# Reshaping a nanobody interface against a clostridial DUF3221 protein

The target was a DUF3221 domain-containing protein from Clostridia, and the sequence used may represent just one domain of it.

Target sequence: MKKRFSIMLYLLLTVTLMACNASASENSSPNDAPGIIGYVMEKEDDRILVIDPEAQDFSETGGVSEYYNAIWFNNAPKDIGIGEKVKVWYDYTRDSYPAQSEVMYIEVIPSQKPEGVNLTEGEALYKALTSQLLNTDSIIVVKTIEYKKETDKWDIKLKEIWSDILHDVEVDDR

Starting nanobody sequence: DVQLQESGGGLVQAGGSLRLSCAASGSLSGFVLVGWWRQAPGKEREFVARIFFNGKTTLADSVKGRFTISIDSAENTLALQMNRLKPEDTAVYYCFAFNGRNYWGQGTQVTVSS

Predicted starting complex, target first:
Amino acid sequence: MKKRFSIMLYLLLTVTLMACNASASENSSPNDAPGIIGYVMEKEDDRILVIDPEAQDFSETGGVSEYYNAIWFNNAPKDIGIGEKVKVWYDYTRDSYPAQSEVMYIEVIPSQKPEGVNLTEGEALYKALTSQLLNTDSIIVVKTIEYKKETDKWDIKLKEIWSDILHDVEVDDR
Amino acid sequence: DVQLQESGGGLVQAGGSLRLSCAASGSLSGFVLVGWWRQAPGKEREFVARIFFNGKTTLADSVKGRFTISIDSAENTLALQMNRLKPEDTAVYYCFAFNGRNYWGQGTQVTVSS
């Protein structure tokens, strides 16, 4: 009798595992502040590079004057792409730059889309980051993303970190 | 889990030389910068020298021309060559690494006698 209940419990456990997978994101810690908020700047297989565009100043304690939190995340959902702004929750980082971690929970921050605009902010950023006019091997961070109604174009300002080099990329709203 | 350990400190006569070394448990090339700071008794900790991830070096004005900073990538060690030492160089010297967090060694005493 106990072994029959164990087998039935095992089958119910497999169903509950499917249900737990469906609800696992609700049991993550979304009530806590995310570990990083930033743009997906690169993607490699199942990894995404998230860079917080807000600089931190560590110059008084020996660091750089403009530090950008940058983390490679494993286990990212496949539908999250370059140019999207995300909140990521994680338990740990491995010491490197960029840091390395795994997604515990991830949320896409929706872009506002002005009336009459064809691209989202994320789509415009994607085009800027993949543009042939952007030719650098440096780690880059977003400074501004602006739609210009006068030209029907997006003006995207990118910075090579720890340098004064700026890239101004225009993207057609197509 | 990065640990930094200094060696090479000691007592030296003015005009002499010392070479400090810092071993790291993680790759030094994975940091934004690595370097050396020092603290004399009763003073605040002050910058000495650093190397950025792109190989650029910066030295404090008080040590330019006398001190040299380098990384041995094969040995994963950071070095500070200190020449023409002065009594004013007497301090505890700290290995430092930065990658959004500060990592400090325990320090090594350098004493320069006149």

The site was built from target loops: a stretch containing Phe58, Thr61, Gly62, Gly63, Val64 and Tyr67, a second running from Asp95 through Ser96 to Tyr97, and a third presenting Trp162. Residues are numbered sequentially along each chain, without an antibody numbering scheme.

Every structure here was computed, and every binding outcome was inferred from those models, never measured. Each candidate was made from, and compared with, the best design so far, called the baseline.

## 1. Asn102Leu

The predicted binding change for Asn102Leu was a decrease. In the binder's CDR3, Asn102 had formed a hydrogen bond with target Thr61. Leucine is similar in size but has no polar side-chain atoms, and the candidate could not be placed reliably on the target. Losing that bond was a plausible cause, and the starting design remained the baseline.

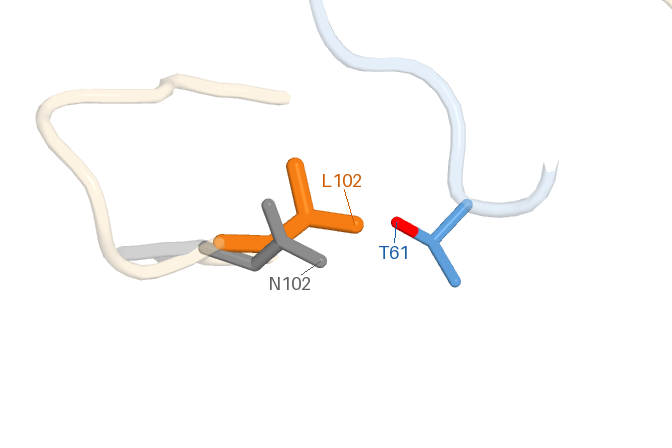
Asn102Leu beside target Thr61, with the old side chain in gray, the new one in orange and target residues in blue. Dashes in these pictures mark polar contacts in a single prediction; the text counts only contacts that most of the models share.

## 2. Phe53Gln

Once the Phe53Gln variant was considered, binding was expected to increase relative to the baseline. This CDR2 phenylalanine had rested against target Trp162, whereas glutamine hydrogen-bonded to the backbone of target Tyr97. Binder Asn99 lost its packing against Tyr97, but a flexible amide able to reach the backbone apparently suited this spot better than a ring. The mutation was carried forward.

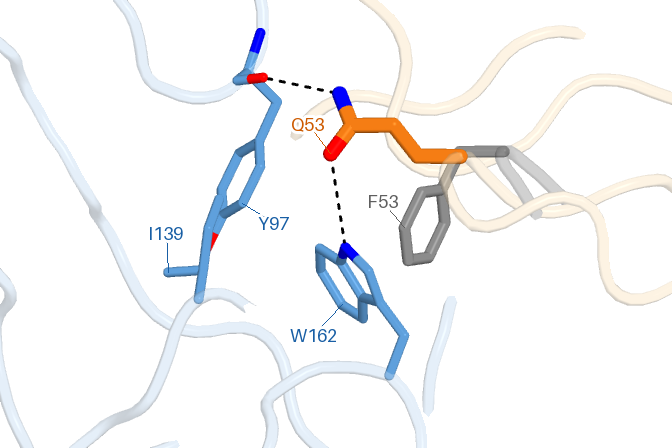
Phe53Gln with target Tyr97, Ile139 and Trp162.

## 3. Asn54Val

Asn54Val — predicted call: worse. Asn54, also in CDR2, had only grazed target Trp162. Valine settled against that ring, as did binder Gln53, so the added contacts did not explain the decline. Valine's branching near the backbone may have fitted the loop poorly. Asn54 stayed.

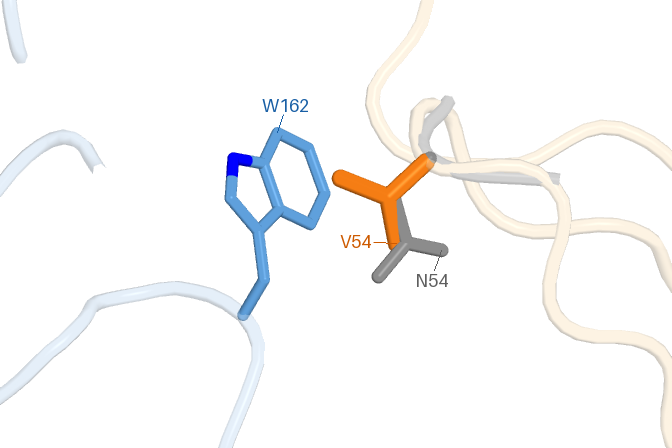
Asn54Val near target Trp162, with the old binder superimposed on the new pose.

## 4. Tyr103Thr

For Tyr103Thr, the predicted change in binding was downward. Tyr103 in CDR3 had hydrogen-bonded to target Asp95 in the starting design, although it only brushed that residue in this baseline. Threonine made no consistent contact with the target, while binder Asn54 moved against Trp162. Threonine keeps a hydroxyl but probably could not carry it far enough, and tyrosine was retained.

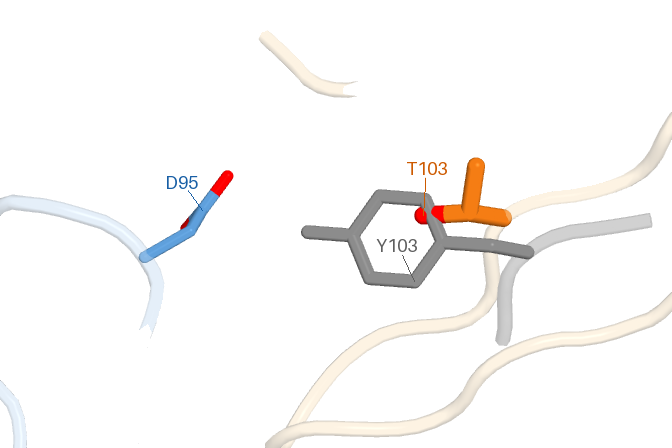
Tyr103Thr and target Asp95.

## 5. Gly30Asn and Phe52Leu

With Gly30Asn and Phe52Leu together, binding was expected to rise greatly over the baseline. In CDR1, Asn30 preserved glycine's backbone-to-backbone hydrogen bond with target Tyr97 and added a side chain that lay against Ser96. In CDR2, Phe52 had skimmed target Val64, and Leu52 lightly touched both Val64 and Trp162.

Elsewhere, binder Val32 gained packing with Val64, Leu33 with Gly63, and Gln53 with Trp162, suggesting a closer fit across the site. Neither mutation was tested alone, so the credit could not be divided. Both entered the baseline.

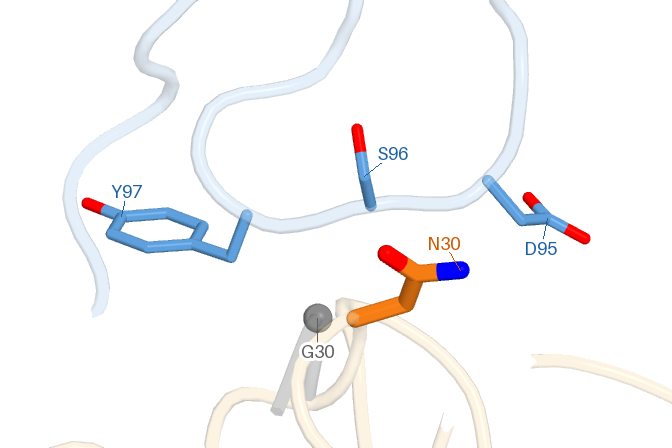
Gly30Asn with target Asp95, Ser96 and Tyr97.

## 6. Phe98Trp

Phe98Trp — predicted call: about the same. Phe98 in CDR3 nestled against target Phe58, Gly63 and Tyr67, and tryptophan kept these partners while reaching Val64. Binder Leu52 gained packing with target Trp162 and Asn54 bonded to its backbone, but Gln53 slipped off that residue and framework Trp37 left Gly62. Gains and losses seemed to cancel, and Phe98 remained.

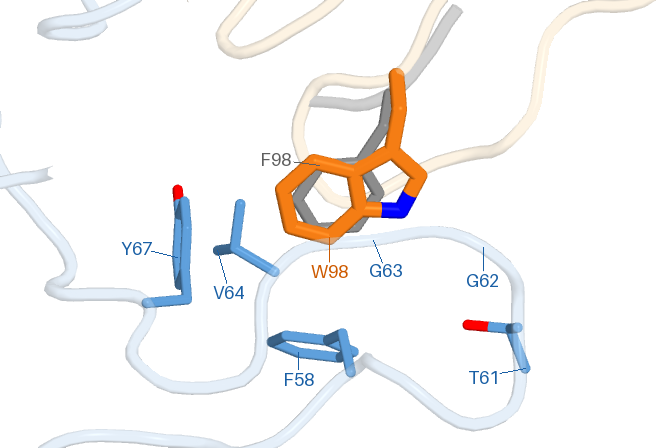
Phe98Trp among target Phe58, Thr61, Gly62, Gly63, Val64 and Tyr67.

## 7. Asn54Arg

The computed effect of Asn54Arg was weaker binding. Asn54 by now lay against target Trp162, but the longer arginine made only glancing contact with Asp137, Ser138 and Ile139. Binder Gln53 gave up its hydrogen bond and packing with Tyr97 and bonded to Trp162 instead, while Arg50 gained a bond to the Gly63 backbone. Disturbing Gln53 may have been the cost. As with valine, the baseline's small amide was preferred.

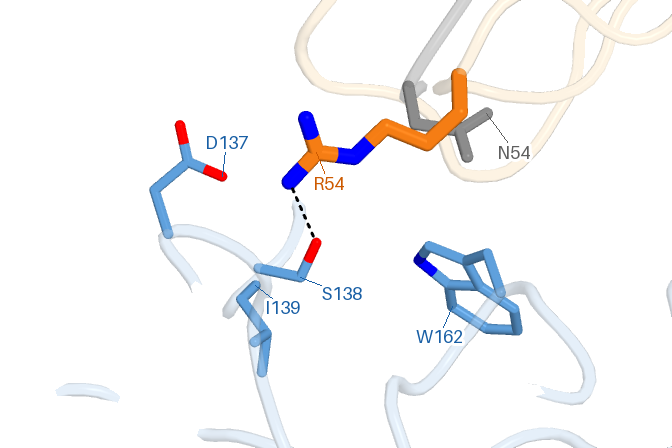
Asn54Arg with target Asp137, Ser138, Ile139 and Trp162.

## 8. Phe98Gly

Once Phe98Gly was introduced, binding was expected to fall far below the baseline. Glycine removed the CDR3 ring that had met target Phe58, Gly63 and Tyr67, and no dependable pose emerged. Since tryptophan had been tolerated, this patch appeared to need a large hydrophobic surface, though added loop flexibility could also have contributed. The mutation was discarded.

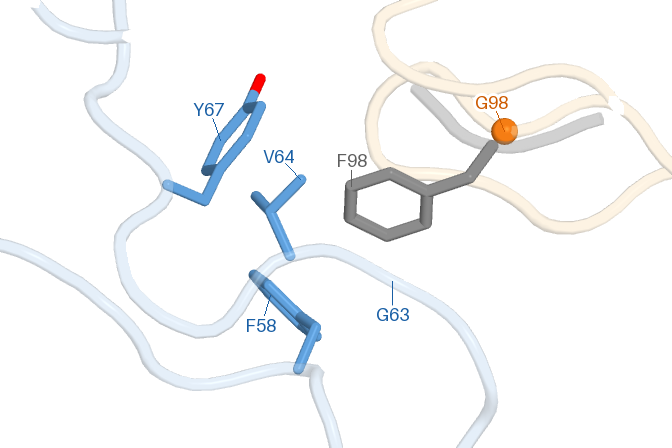
Phe98Gly near target Phe58, Gly63, Val64 and Tyr67, with the variant overlaid on the earlier design's pose.

## 9. Asn30Ser and Arg50Leu

Asn30Ser with Arg50Leu — predicted call: much worse. Asn30 in CDR1 had leaned on target Ser96 and shared a backbone hydrogen bond with Tyr97, while Arg50 in CDR2 had lightly touched Gly63. The models gave no trustworthy placement for the pair. Serine offers less surface, and leucine cannot donate arginine's hydrogen bonds, so either or both could have been responsible. Neither was kept.

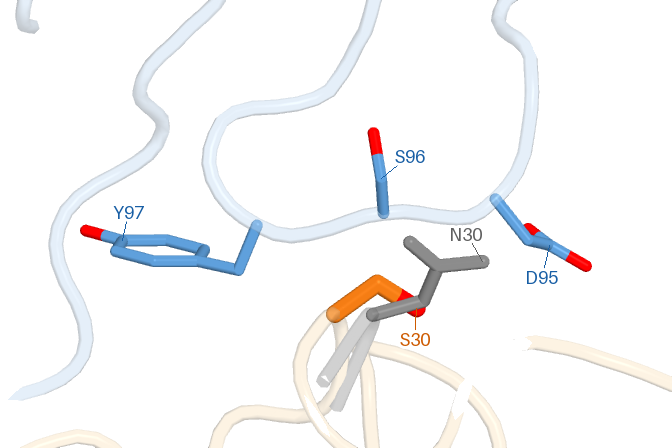
Asn30Ser near target Asp95, Ser96 and Tyr97, with the variant overlaid on the earlier design's pose.

## 10. Gln53Thr

The modelled binding change for Gln53Thr was a decrease. Gln53 had contacted target Tyr97 and Trp162 and hydrogen-bonded to the Tyr97 backbone. Threonine retained only Trp162, and a new bond from binder Asn54 to that residue's backbone evidently did not compensate. Phenylalanine had also lacked the Tyr97 bond, suggesting that this CDR2 position needed both polarity and reach. Gln53 stayed.

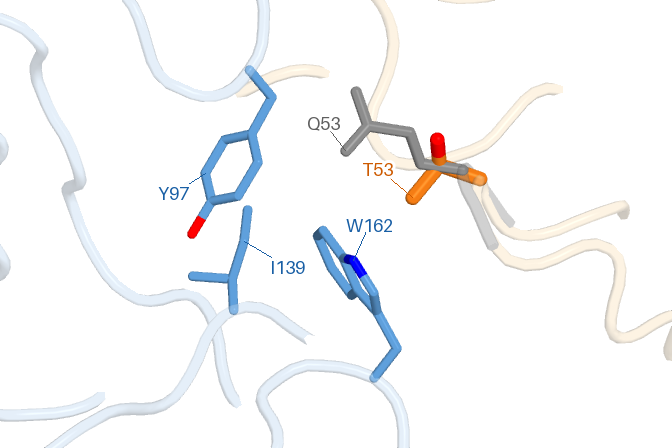
Gln53Thr with target Tyr97, Ile139 and Trp162.

## 11. Phe31Leu

With Phe31Leu in place, binding was expected to strengthen relative to the baseline. Phe31 in CDR1 had made no lasting target contact, and leucine only grazed Asp95 and Ser96. The clearer change was at the binder's N-terminus, where Asp1 gained a backbone hydrogen bond to target Asp95 and Val2 closed against it. The smaller side chain may have let this edge sit nearer the target. The candidate became the baseline.

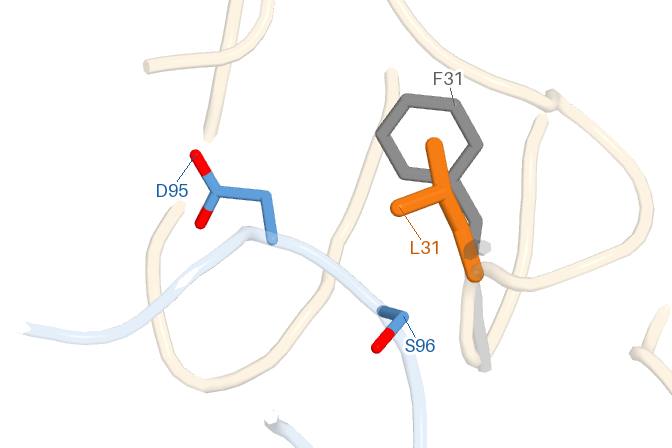
Phe31Leu beside target Asp95 and Ser96.

## 12. Asn99Asp

Asn99Asp — predicted call: much worse. Asn99 in CDR3 had hydrogen-bonded to the backbone of target Ser96. Aspartate lost that bond, made one through its own backbone to Tyr67, and brought a negative charge close to Asp95. Despite its near-identical shape, it lacks asparagine's side-chain donor, and that loss together with charge repulsion probably accounted for the drop. Asn99 was retained.

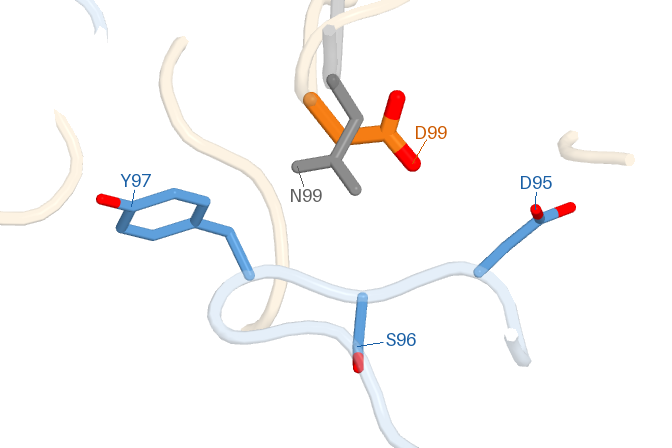
Asn99Asp with target Asp95, Ser96 and Tyr97.

## 13. Leu33Ile

The predicted binding change for Leu33Ile was essentially none. Leu33 in CDR1 sat against target Gly63, and isoleucine extended that contact to Val64. Binder Leu52 gained packing with Trp162, while Val32 lost it with Tyr67. The two similarly sized aliphatic residues seemed interchangeable here, and the baseline kept leucine.

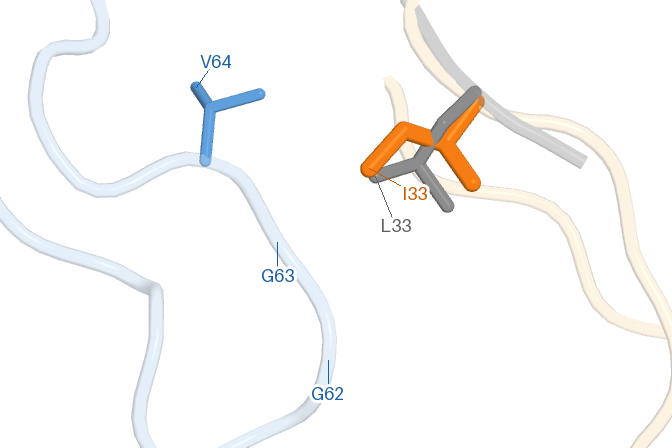
Leu33Ile beside target Gly62, Gly63 and Val64.

## 14. Asn99His

Once the Asn99His variant was considered, binding was expected to drop steeply from the baseline. Histidine preserved the hydrogen bond to the target Ser96 backbone and pressed against Ser96 and Tyr97. However, binder Val2 lost its packing with target Asp95 and Tyr103 lost its hydrogen bond there. Asp1 also moved away, easing a pairing of like charges.

The bulkier ring may have pushed this edge apart. Together with the aspartate result, this suggested that position 99 needed a small, neutral donor, and asparagine stayed.

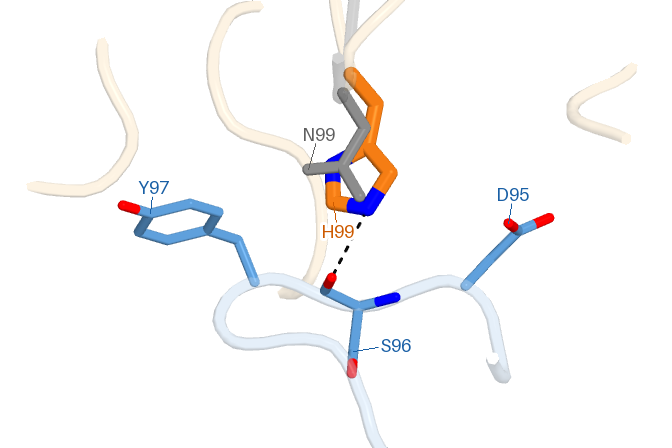
Asn99His with target Asp95, Ser96 and Tyr97.

## 15. Phe96Trp

Phe96Trp — predicted call: no real difference. At the base of CDR3, both rings covered target Gly62, whose lack of a side chain leaves the backbone open to a flat partner. Binder Leu33 gained contact with Val64 and Leu52 with Trp162, without a clear benefit. Phenylalanine apparently supplied enough surface already, and it was kept.

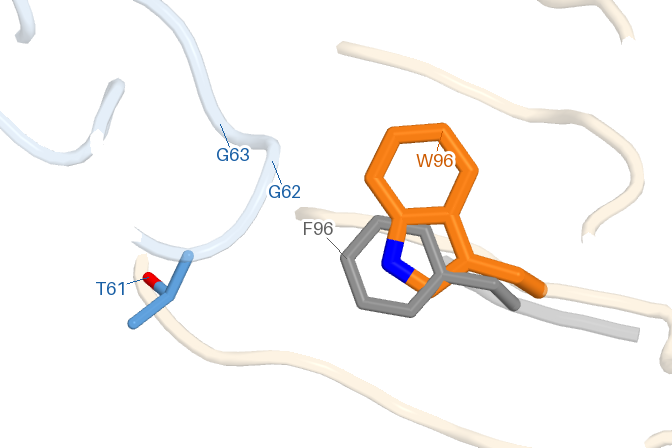
Phe96Trp beside target Thr61, Gly62 and Gly63.

## 16. Leu33Phe

For Leu33Phe, the computed change was toward weaker binding. Like isoleucine, phenylalanine reached target Val64 as well as Gly63, but this time the neighboring binder Val32 lost its own contact with Val64. The larger ring may have crowded CDR1 where an aliphatic side chain fitted comfortably. Leu33 remained.

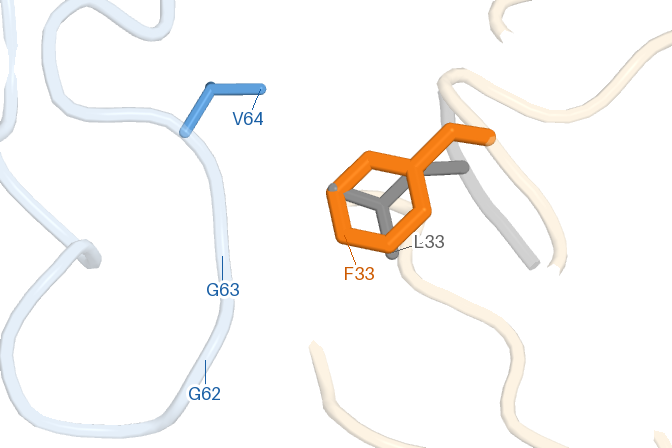
Leu33Phe beside target Gly62, Gly63 and Val64.

## 17. Phe98Tyr

With Phe98Tyr, binding was expected to be far weaker than in the baseline. Only a hydroxyl was added to the ring that met target Phe58, Gly63 and Tyr67, yet the complex could no longer be modelled with confidence. Bulk alone was an unlikely cause, because tryptophan had been accommodated. The hydroxyl may have pointed into a spot lacking room or a polar partner, though no reliable pose could confirm this. Phe98 stayed.

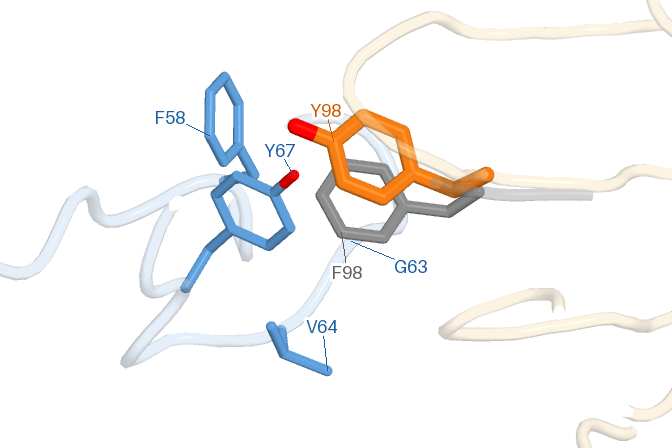
Phe98Tyr near target Phe58, Gly63, Val64 and Tyr67, with the variant overlaid on the earlier design's pose.

## 18. Arg50Lys and Gly100Asp

Arg50Lys with Gly100Asp — predicted call: much worse. Arg50 in CDR2 had hydrogen-bonded to the target Gly63 backbone, whereas lysine kept the charge but found no stable contact. In CDR3, Gly100 had skimmed target Phe58 and Tyr67, and aspartate placed a negative charge near Asp95. The repulsion echoed Asn99Asp, but its effect could not be separated from the lost bond. Neither mutation was adopted.

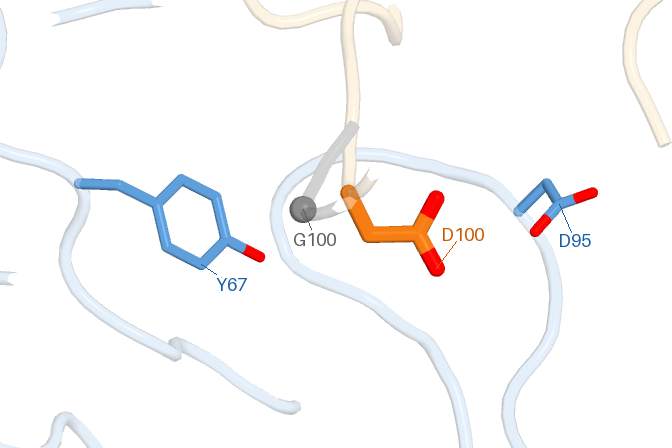
Gly100Asp with target Tyr67 and Asp95.

## The final design

The best design overall was candidate 11, carrying Gly30Asn, Phe31Leu, Phe52Leu and Phe53Gln. It was predicted to bind far better than the starting nanobody, with a confidently modelled interface.

Final sequence: DVQLQESGGGLVQAGGSLRLSCAASGSLSNLVLVGWWRQAPGKEREFVARILQNGKTTLADSVKGRFTISIDSAENTLALQMNRLKPEDTAVYYCFAFNGRNYWGQGTQVTVSS

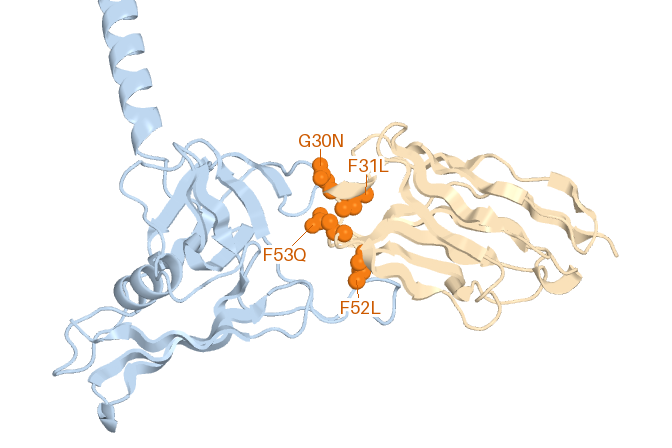
The whole final complex, with the target in pale blue, the binder in pale orange and side chains that differ from the start as orange spheres.

## What this target wants from a binder

Along the target loop from Phe58 to Tyr67, the predictions favored hydrophobic cover: phenylalanine or tryptophan at binder positions 96 and 98, and leucine or isoleucine at 33. Binder Trp37 also covered Gly62, and Val32 bridged Val64, Tyr67, Tyr97 and Trp162.

Around that core, they favored polar side chains able to reach the target's backbone: Gln53 to Tyr97, Asn99 to Ser96, Asn54 to Trp162 and Asn102 to Thr61. Arg50 bonded to Gly63 and Asn30 lay against Ser96, although both, like Leu52, were only ever changed in pairs. Near target Asp95, the models preferred Tyr103's long reach and leucine over phenylalanine at 31.

The predictions argued against new negative charge near Asp95, glycine or tyrosine at 98, extra bulk at 33 or 99, a shorter side chain at 53 or 103, and giving up the amide at 54 or 102. Added contacts did not reliably improve predicted binding, particularly when a neighboring residue lost its own.